Designing a nanobody against a Skermanella PilZ domain protein

The target is a PilZ domain-containing protein from Skermanella, and the sequence used may be just one domain of it. Its site combines exposed strands with neighboring loops and a little helix.

Target sequence: MPTETRQLVFTDDEVTAALAAHNRMSQSRLFVGRIVSCRVRPGDDPAVDLTLRHETTGGTYQLAFGADVVGPALIRYCLEINIPLPRRGRKGFLTVQGRIAMTVTLEPHADPVC

The binder is a nanobody with this starting sequence: QVQLVESGGGLVQAGGSLTLSCVASGRTFSTYSMGWFRQAPGKEREFVAAIHRKYSATNYADSVKGRFTISRDDAKNTVYLQMNSLKPEETAVYYCAASSRRHVPTFEEDFDYWGQGTQVTVSS

The two are predicted to dock like this:
Amino acid sequence: MPTETRQLVFTDDEVTAALAAHNRMSQSRLFVGRIVSCRVRPGDDPAVDLTLRHETTGGTYQLAFGADVVGPALIRYCLEINIPLPRRGRKGFLTVQGRIAMTVTLEPHADPVC
Amino acid sequence: QVQLVESGGGLVQAGGSLTLSCVASGRTFSTYSMGWFRQAPGKEREFVAAIHRKYSATNYADSVKGRFTISRDDAKNTVYLQMNSLKPEETAVYYCAASSRRHVPTFEEDFDYWGQGTQVTVSS
């Protein structure tokens, strides 16, 4: 039986929206201020550099976030915009042409819906 | 309460590398985000780097990005600062600091506990 793999490629604006929403709704508020820009790091381990503006001082600063922050934020984003994600299947993250992509791999024996 | 003790400072040649350590004693290290600051003679103390207590989230001063790496080992109650390609202007006393804030700490007022510092001297 063939293995099925889907690839969802996110724009930088989509990653920005996902992180902002995650930060507002999450019990683990991770940054303060407004996102000015979002840069996907090149390489095998996807990470994101956010440039943030501190509302009180007006100054900017940068934070780097790894997959343990970006992954859940993107999964939540997919749910909020009604992109179907199987409950079963391996999810991974990688970089495709400078953008973050989520892969979803369904094993042939797996039931794709509970 | 947490007490912080820095170590690993010393004399190093420009272009060289040095690893600073900060051992925390007291209650749960894993509840604190950790940071490094430095103060050169006659200058204000400045932010160097911070690492979140739980998530893969870090902050670096622009002047050290790509050369310095902050890391932590919760089993040893220790935070590290790996400093590569050191420059003479990085001569300073380096301070370890701890924060109970939920967000990634960025500013001096975000940090509640401070070590006594370790001297780093970079010769040209």

Every structure and every effect on binding described here is computed, not measured. Numbering runs sequentially along each chain and follows no antibody scheme.

At the start, the binder's CDR2 loop lies along target residues Leu63 to Val69, while CDR3 reaches Gln27, Leu30 to Val32, His54, Tyr61 and Leu63. Each trial makes one or more swaps in the baseline, the best binder so far.

With p.Thr58Ile and p.Val104Ile, would the binder hold on more firmly? Its Thr58 and Val104 form backbone hydrogen bonds with target Ala64 and Leu30 respectively, and Val104 also rests on target Leu63. No, it is predicted to hold less firmly. The model finds no reliable pose. Extra bulk may disturb the backbone pairing, though neither swap can be singled out.

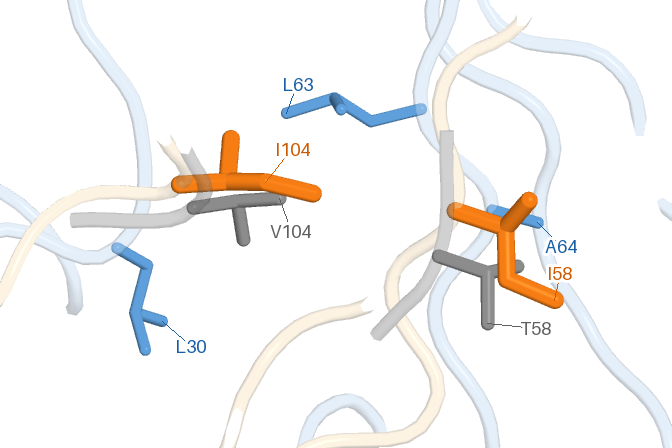
Swaps p.Thr58Ile and p.Val104Ile near target Leu30, Leu63 and Ala64, with old side chains gray, new ones orange and target residues blue. Only one of the repeated predictions is pictured each time, with dashes for its possible hydrogen bonds; some don't hold up in repeat predictions, and the text doesn't count them.

Is a variant with p.Thr106Val and p.Phe107His worth pursuing? In CDR3, Thr106 leans on target Tyr61 and Phe107 on target His54. Yes, it is predicted to bind better and becomes the baseline. Val106 keeps its contact, and His107 adds a hydrogen bond to His54. Either that bond or a greasier surface against the tyrosine ring could account for the gain.

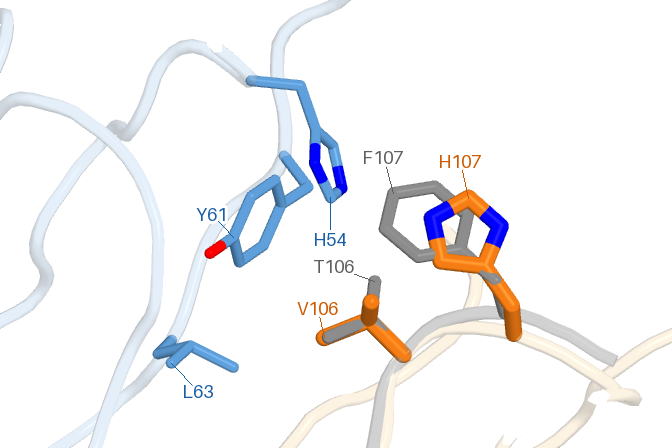
Swaps p.Thr106Val and p.Phe107His with target His54, Tyr61 and Leu63.

Are p.Lys54His and p.Tyr55Met tolerated without loss of affinity? In CDR2, Lys54 only grazes target Asp68, while Tyr55 covers target Leu30 and Val69. No, predicted affinity falls sharply, and the pose becomes uncertain. Losing the broad ring over two hydrophobic residues may matter, as may losing a positive charge near the aspartate.

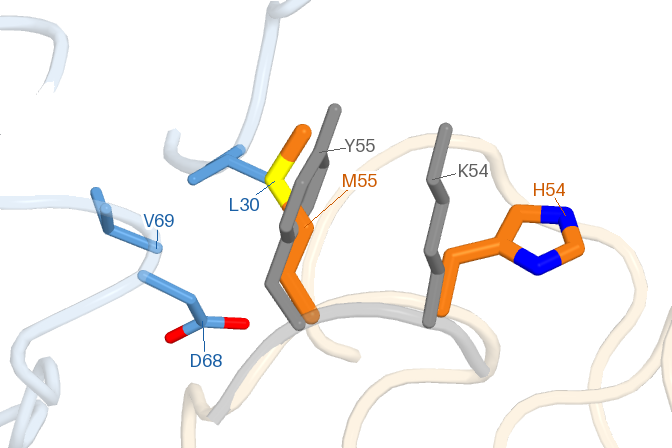
Swaps p.Lys54His and p.Tyr55Met with target Leu30, Asp68 and Val69.

Does p.Asn59Ser bring stronger binding than the baseline's? The binder's Asn59, in CDR2, sits against target Leu63. Yes, stronger binding is predicted, and the swap is kept. Ser59 hydrogen-bonds to the backbone of target Gln62, although the bond from binder His107 to target His54 disappears. A short polar side chain seems to fit this strand edge well.

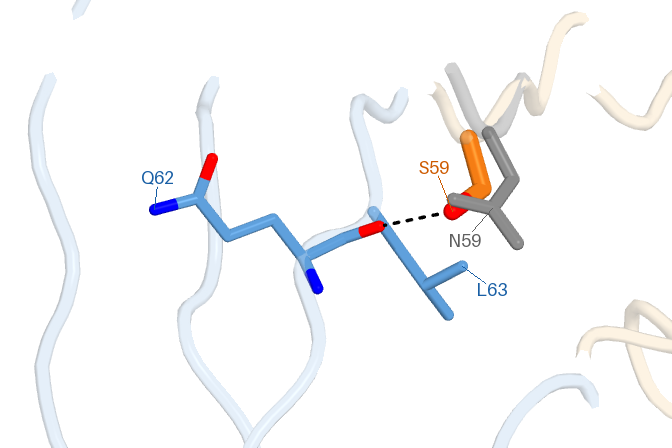
Swap p.Asn59Ser beside target Gln62 and Leu63.

Would p.Tyr55Lys with p.His103Val tighten the grip? The binder's Tyr55 touches target Leu30, Asp68 and Val69, and His103 in CDR3 lies on target Leu30, Phe31 and Val32. No, the predicted grip is far weaker, with no dependable pose. Lysine may be a poor cover for the hydrophobic patch, but this trial cannot separate the swaps.

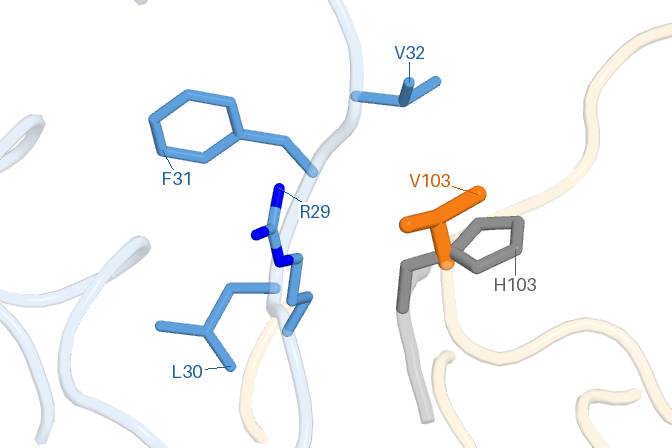
Swap p.His103Val with target Arg29, Leu30, Phe31 and Val32.

Is it worth pursuing p.Ser56Gly with p.Ser59Ile? In CDR2, Ser56 pairs backbones with target Gly66 and hydrogen-bonds to target Asp68, while Ser59 bonds to target Gln62. No, modelled binding is much worse, and the binder cannot be placed with confidence. Both hydroxyls are gone, which probably costs hydrogen bonds, and glycine may also loosen the loop.

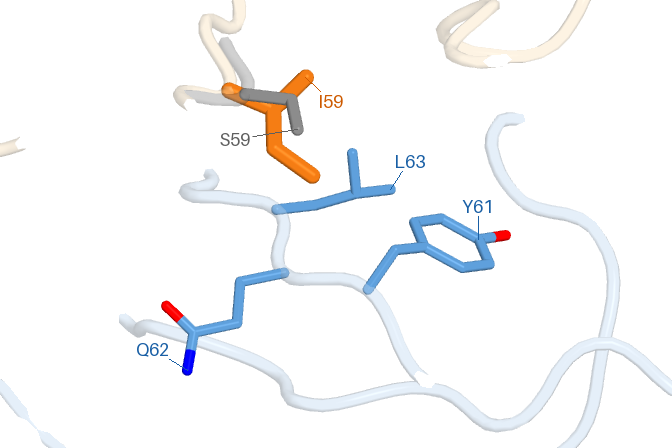
Swap p.Ser59Ile, overlaid on the earlier pose, with target Tyr61, Gln62 and Leu63.

Can the binder take p.Ser56Ile and p.Arg102Glu and keep its affinity? Its Ser56 bonds to target Gly66 and Asp68, and Arg102 in CDR3 merely brushes target Ser26, Gln27, Arg29 and Leu30. No, a large loss is predicted, and no convincing pose emerges. Isoleucine has no hydroxyl to offer the aspartate, though the charge reversal could also contribute.

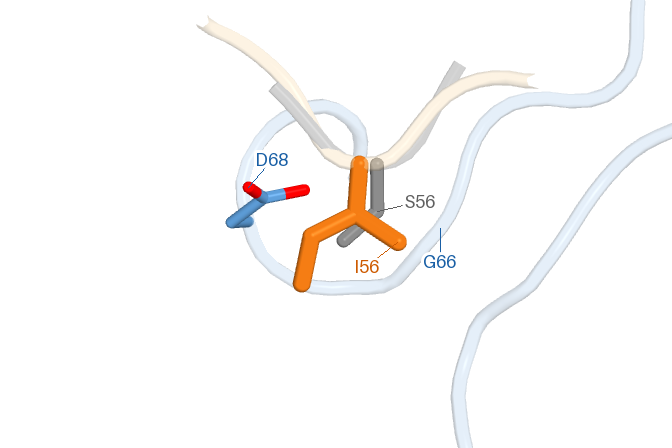
Swap p.Ser56Ile, overlaid on the earlier pose, with target Gly66 and Asp68.

Do p.Thr58Lys and p.Ser59His strengthen binding? The binder's Thr58 and Ser59 bond to the backbone of target Ala64 and Gln62 respectively. No, computed binding weakens greatly, leaving the pose unresolved. Two larger side chains may crowd a stretch where the chains need to lie close.

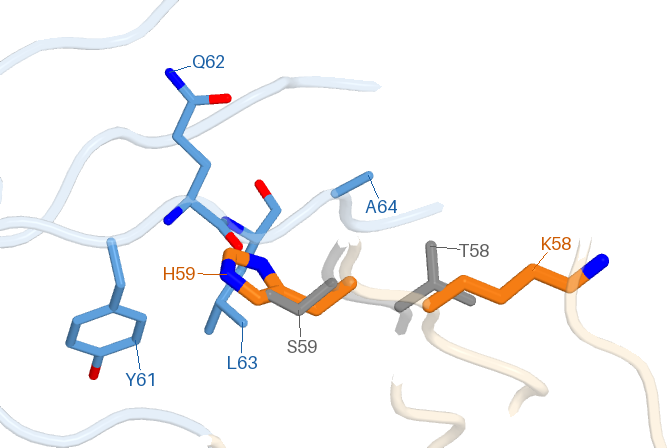
Swaps p.Thr58Lys and p.Ser59His, overlaid on the earlier pose, with target Tyr61 to Ala64.

Would the binder hold more firmly with p.Arg102Lys and p.Val104Asp? Its Arg102 skims the target loop around Gln27, while Val104 pairs backbones with target Leu30 and nestles against Leu63. No, the predicted hold is far looser, with no trustworthy placement. A charge between two leucines is the likelier culprit, since the other swap is conservative.

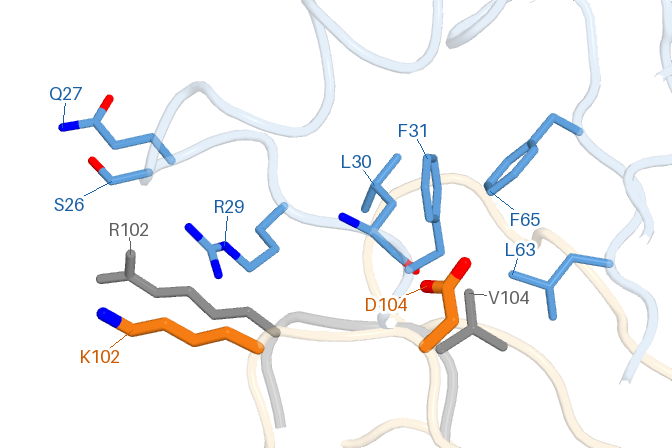
Swaps p.Arg102Lys and p.Val104Asp, overlaid on the earlier pose, with target residues including Gln27, Leu30 and Leu63.

Is p.Ser59Lys alone worth pursuing? The binder's Ser59 supplies the hydrogen bond to the backbone of target Gln62. No, it is predicted to bind far worse, and the model settles on no clear pose. This position alone can therefore upset the modelled complex, probably because a long, charged side chain does not fit.

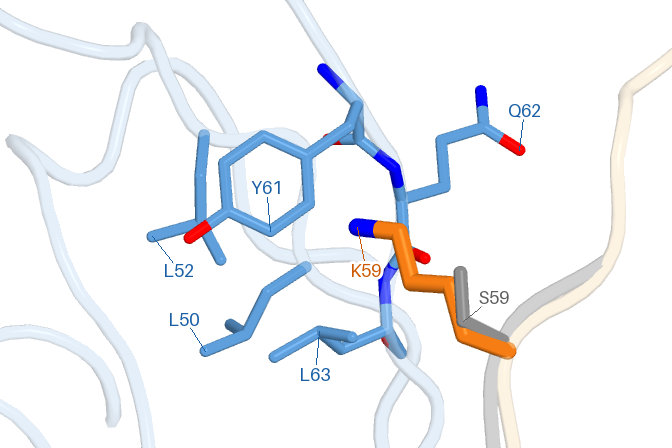
Swap p.Ser59Lys, overlaid on the earlier pose, with target Leu50, Leu52 and Tyr61 to Leu63.

Are p.Arg101Ile and p.His107Leu tolerated? In CDR3, Arg101 has no lasting contact with the target, and His107 rests on target His54. Yes, predicted affinity even improves, and both swaps enter the baseline. Leu107 touches target His54 and Thr57, and framework Lys65 gains a salt bridge with target Asp49. Ile101 makes no steady contact, so leucine's wider packing is a plausible cause, though an indirect effect of Ile101 remains possible.

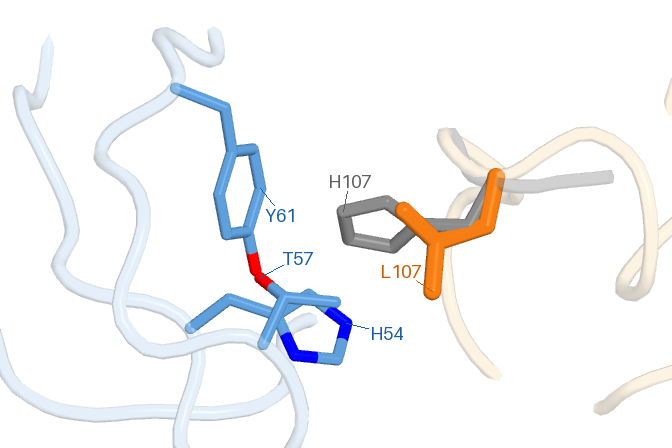
Swap p.His107Leu with target His54, Thr57 and Tyr61.

Do p.Tyr55Arg and p.Ser59Glu bind more strongly than the baseline? The binder's Tyr55 covers target Leu30 and Val69, and Ser59 bonds to target Gln62. No, predicted binding drops steeply, and the pose is in doubt. Long, charged side chains may suit neither the hydrophobic patch nor the strand edge.

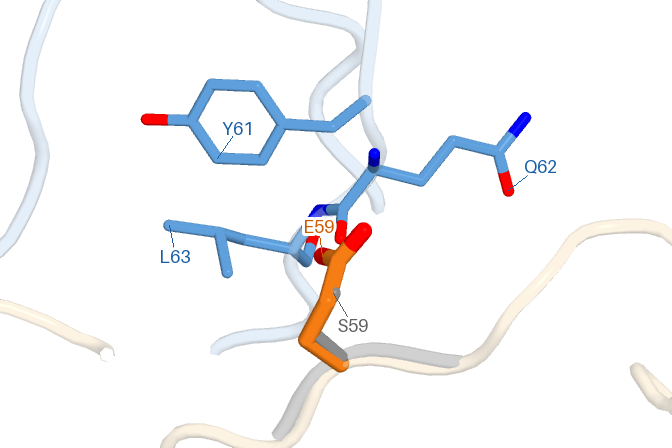
Swap p.Ser59Glu, overlaid on the earlier pose, with target Tyr61, Gln62 and Leu63.

Would p.His103Val by itself give a firmer hold? The binder's His103 lies across target Leu30, Phe31 and Val32. No, the predicted hold is about as firm as before, and the baseline stays. Val103 keeps those contacts and adds target Arg29, while binder Lys65 loses its salt bridge. Packing here apparently needs no ring, which points to p.Tyr55Lys as the trouble in their earlier pairing.

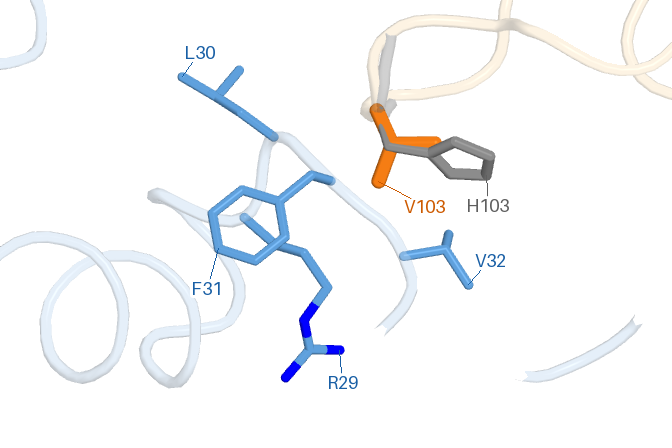
Swap p.His103Val against target Arg29 to Val32.

Is a variant with p.Ala57Glu and p.Ser59Met worth pursuing? In CDR2, Ala57 tucks against target Phe65, and Ser59 bonds to target Gln62. No, expected binding is far poorer, without a credible pose. Both small residues grow, and one brings a charge toward a hydrophobic ring, so either could be responsible.

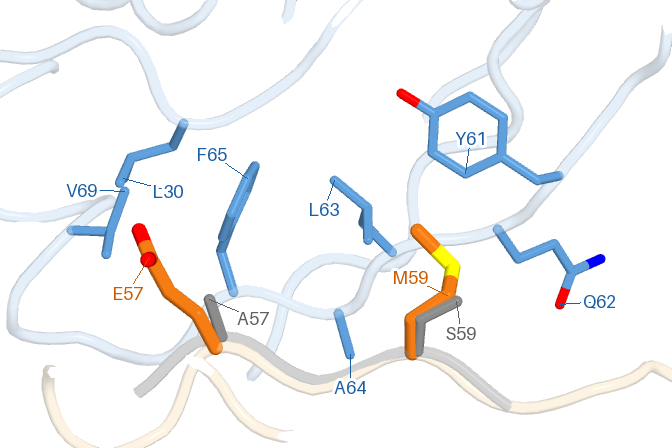
Swaps p.Ala57Glu and p.Ser59Met, overlaid on the earlier pose, with target residues including Gln62, Leu63 and Phe65.

Does affinity survive p.Ala57Gln with p.Leu107Gln? The binder's Ala57 meets target Phe65, and Leu107 meets target His54 and Thr57. No, much of the predicted affinity is lost, along with any clear placement. Glutamine may be too large at the first position or pack poorly at the second.

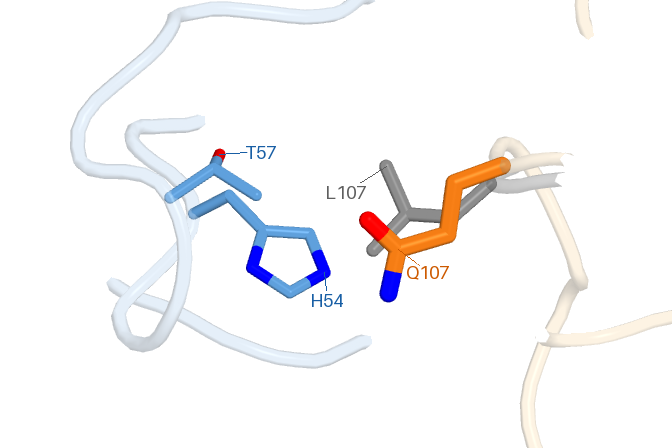
Swap p.Leu107Gln, overlaid on the earlier pose, with target His54 and Thr57.

Do p.His52Met and p.His103Val bring stronger binding? In CDR2, His52 touches target Leu30, while His103 spans target Leu30 to Val32. No, modelled binding weakens a great deal. Met52 still touches Leu30, Val103 again adds target Arg29, and binder Lys65 again loses its salt bridge. Since p.His103Val alone is neutral, suspicion falls on methionine, though the contacts do not explain why.

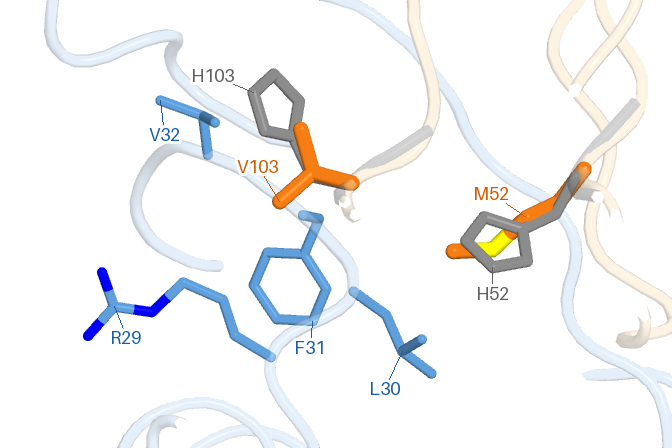
Swaps p.His52Met and p.His103Val with target Arg29 to Val32.

Would the binder grip harder with p.Ala57Tyr? Its Ala57 presents only a methyl group to target Phe65. No, the predicted grip is much weaker, and no reliable pose is found. Aromatic rings often pack well together, but there is probably no room for another here.

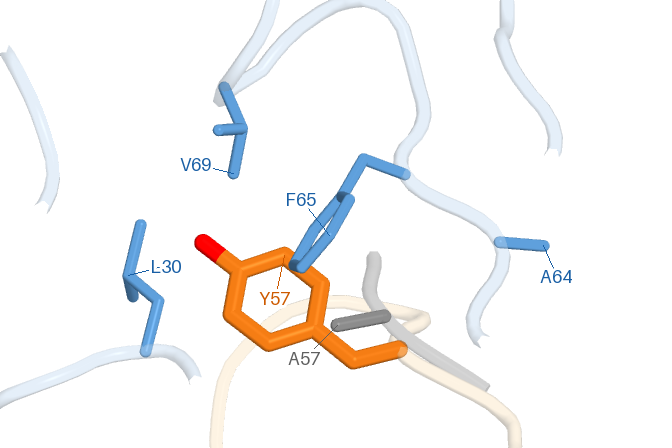
Swap p.Ala57Tyr with target Leu30, Ala64, Phe65 and Val69.

Is p.Ala57Val with p.Val106Gln worth pursuing? The binder's Ala57 sits on target Phe65, and Val106 on target Tyr61. No, it is predicted to bind worse. Both contacts persist and Val57 also reaches target Leu63, but binder Lys65 loses its salt bridge. Even modest bulk at 57 may be unwelcome, or glutamine may suit the tyrosine less well.

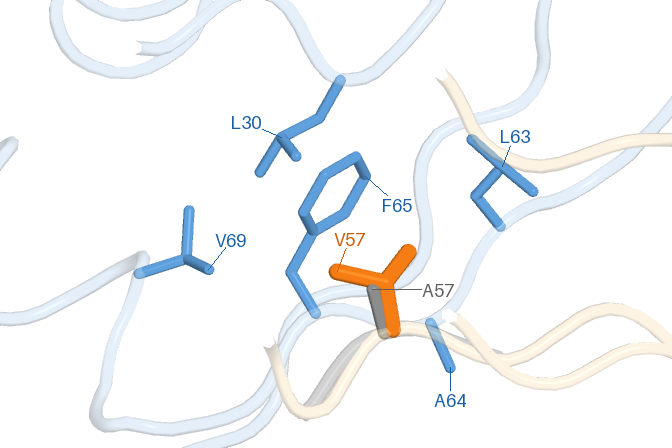
Swap p.Ala57Val with target Leu30, Leu63 to Phe65, and Val69.

Are p.Ser59Asn and p.Val106Thr, both returns to starting residues, tolerated? The binder's Ser59 bonds to target Gln62, and Val106 leans on target Tyr61. No, predicted affinity falls a long way. Asn59 trades that bond for contact with target Leu63, while Thr106 keeps Tyr61 and bonds to target His54. Binder Lys65 loses its salt bridge, and Leu107 leaves target Thr57. The drop fits the earlier benefit of serine, though threonine may share the blame.

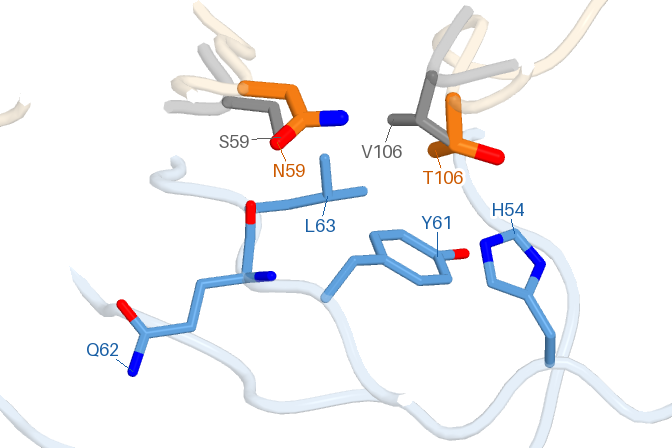
Swaps p.Ser59Asn and p.Val106Thr with target His54 and Tyr61 to Leu63.

The best design overall carries p.Asn59Ser, p.Arg101Ile, p.Thr106Val and p.Phe107Leu. It is predicted to bind far better than the start, with moderate confidence in the modelled interface.

Final sequence: QVQLVESGGGLVQAGGSLTLSCVASGRTFSTYSMGWFRQAPGKEREFVAAIHRKYSATSYADSVKGRFTISRDDAKNTVYLQMNSLKPEETAVYYCAASSIRHVPVLEEDFDYWGQGTQVTVSS

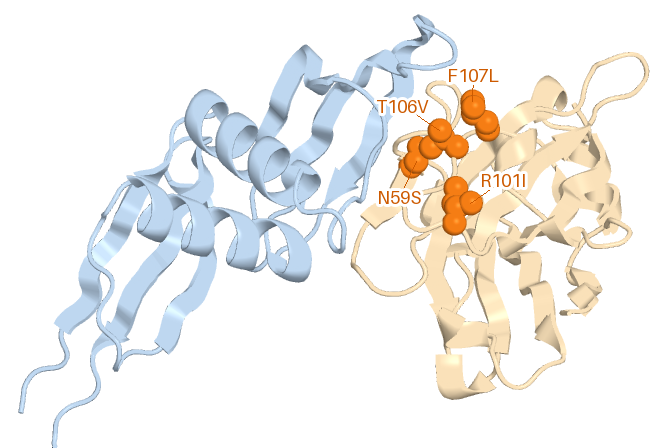
The final complex, with the target pale blue, the binder pale orange and side chains that differ from the start as orange spheres.

What does this target want from a binder? The predictions favor a close-fitting CDR2, with Ser56 bonding to target Gly66 and Asp68, a small Ala57 against Phe65, Thr58 pairing with Ala64, and a short, polar Ser59 reaching the Gln62 backbone. They also favor keeping the rings of binder His52 and Tyr55 over target Leu30.

In CDR3, the predictions favor compact hydrophobic residues: Val104 at target Leu30 and Leu63, Val106 on Tyr61, and Leu107 on His54 and Thr57. Binder position 103 accepts histidine or valine. Framework Lys65 reaches target Asp49 and Gln62, though its salt bridge appears dispensable.

The clearest things to avoid are larger side chains at binder positions 57 and 59, where single swaps sharply lower predicted binding. Charges at 55 or 104 and the loss of serine at 56 also look unfavorable, although that evidence comes only from paired swaps.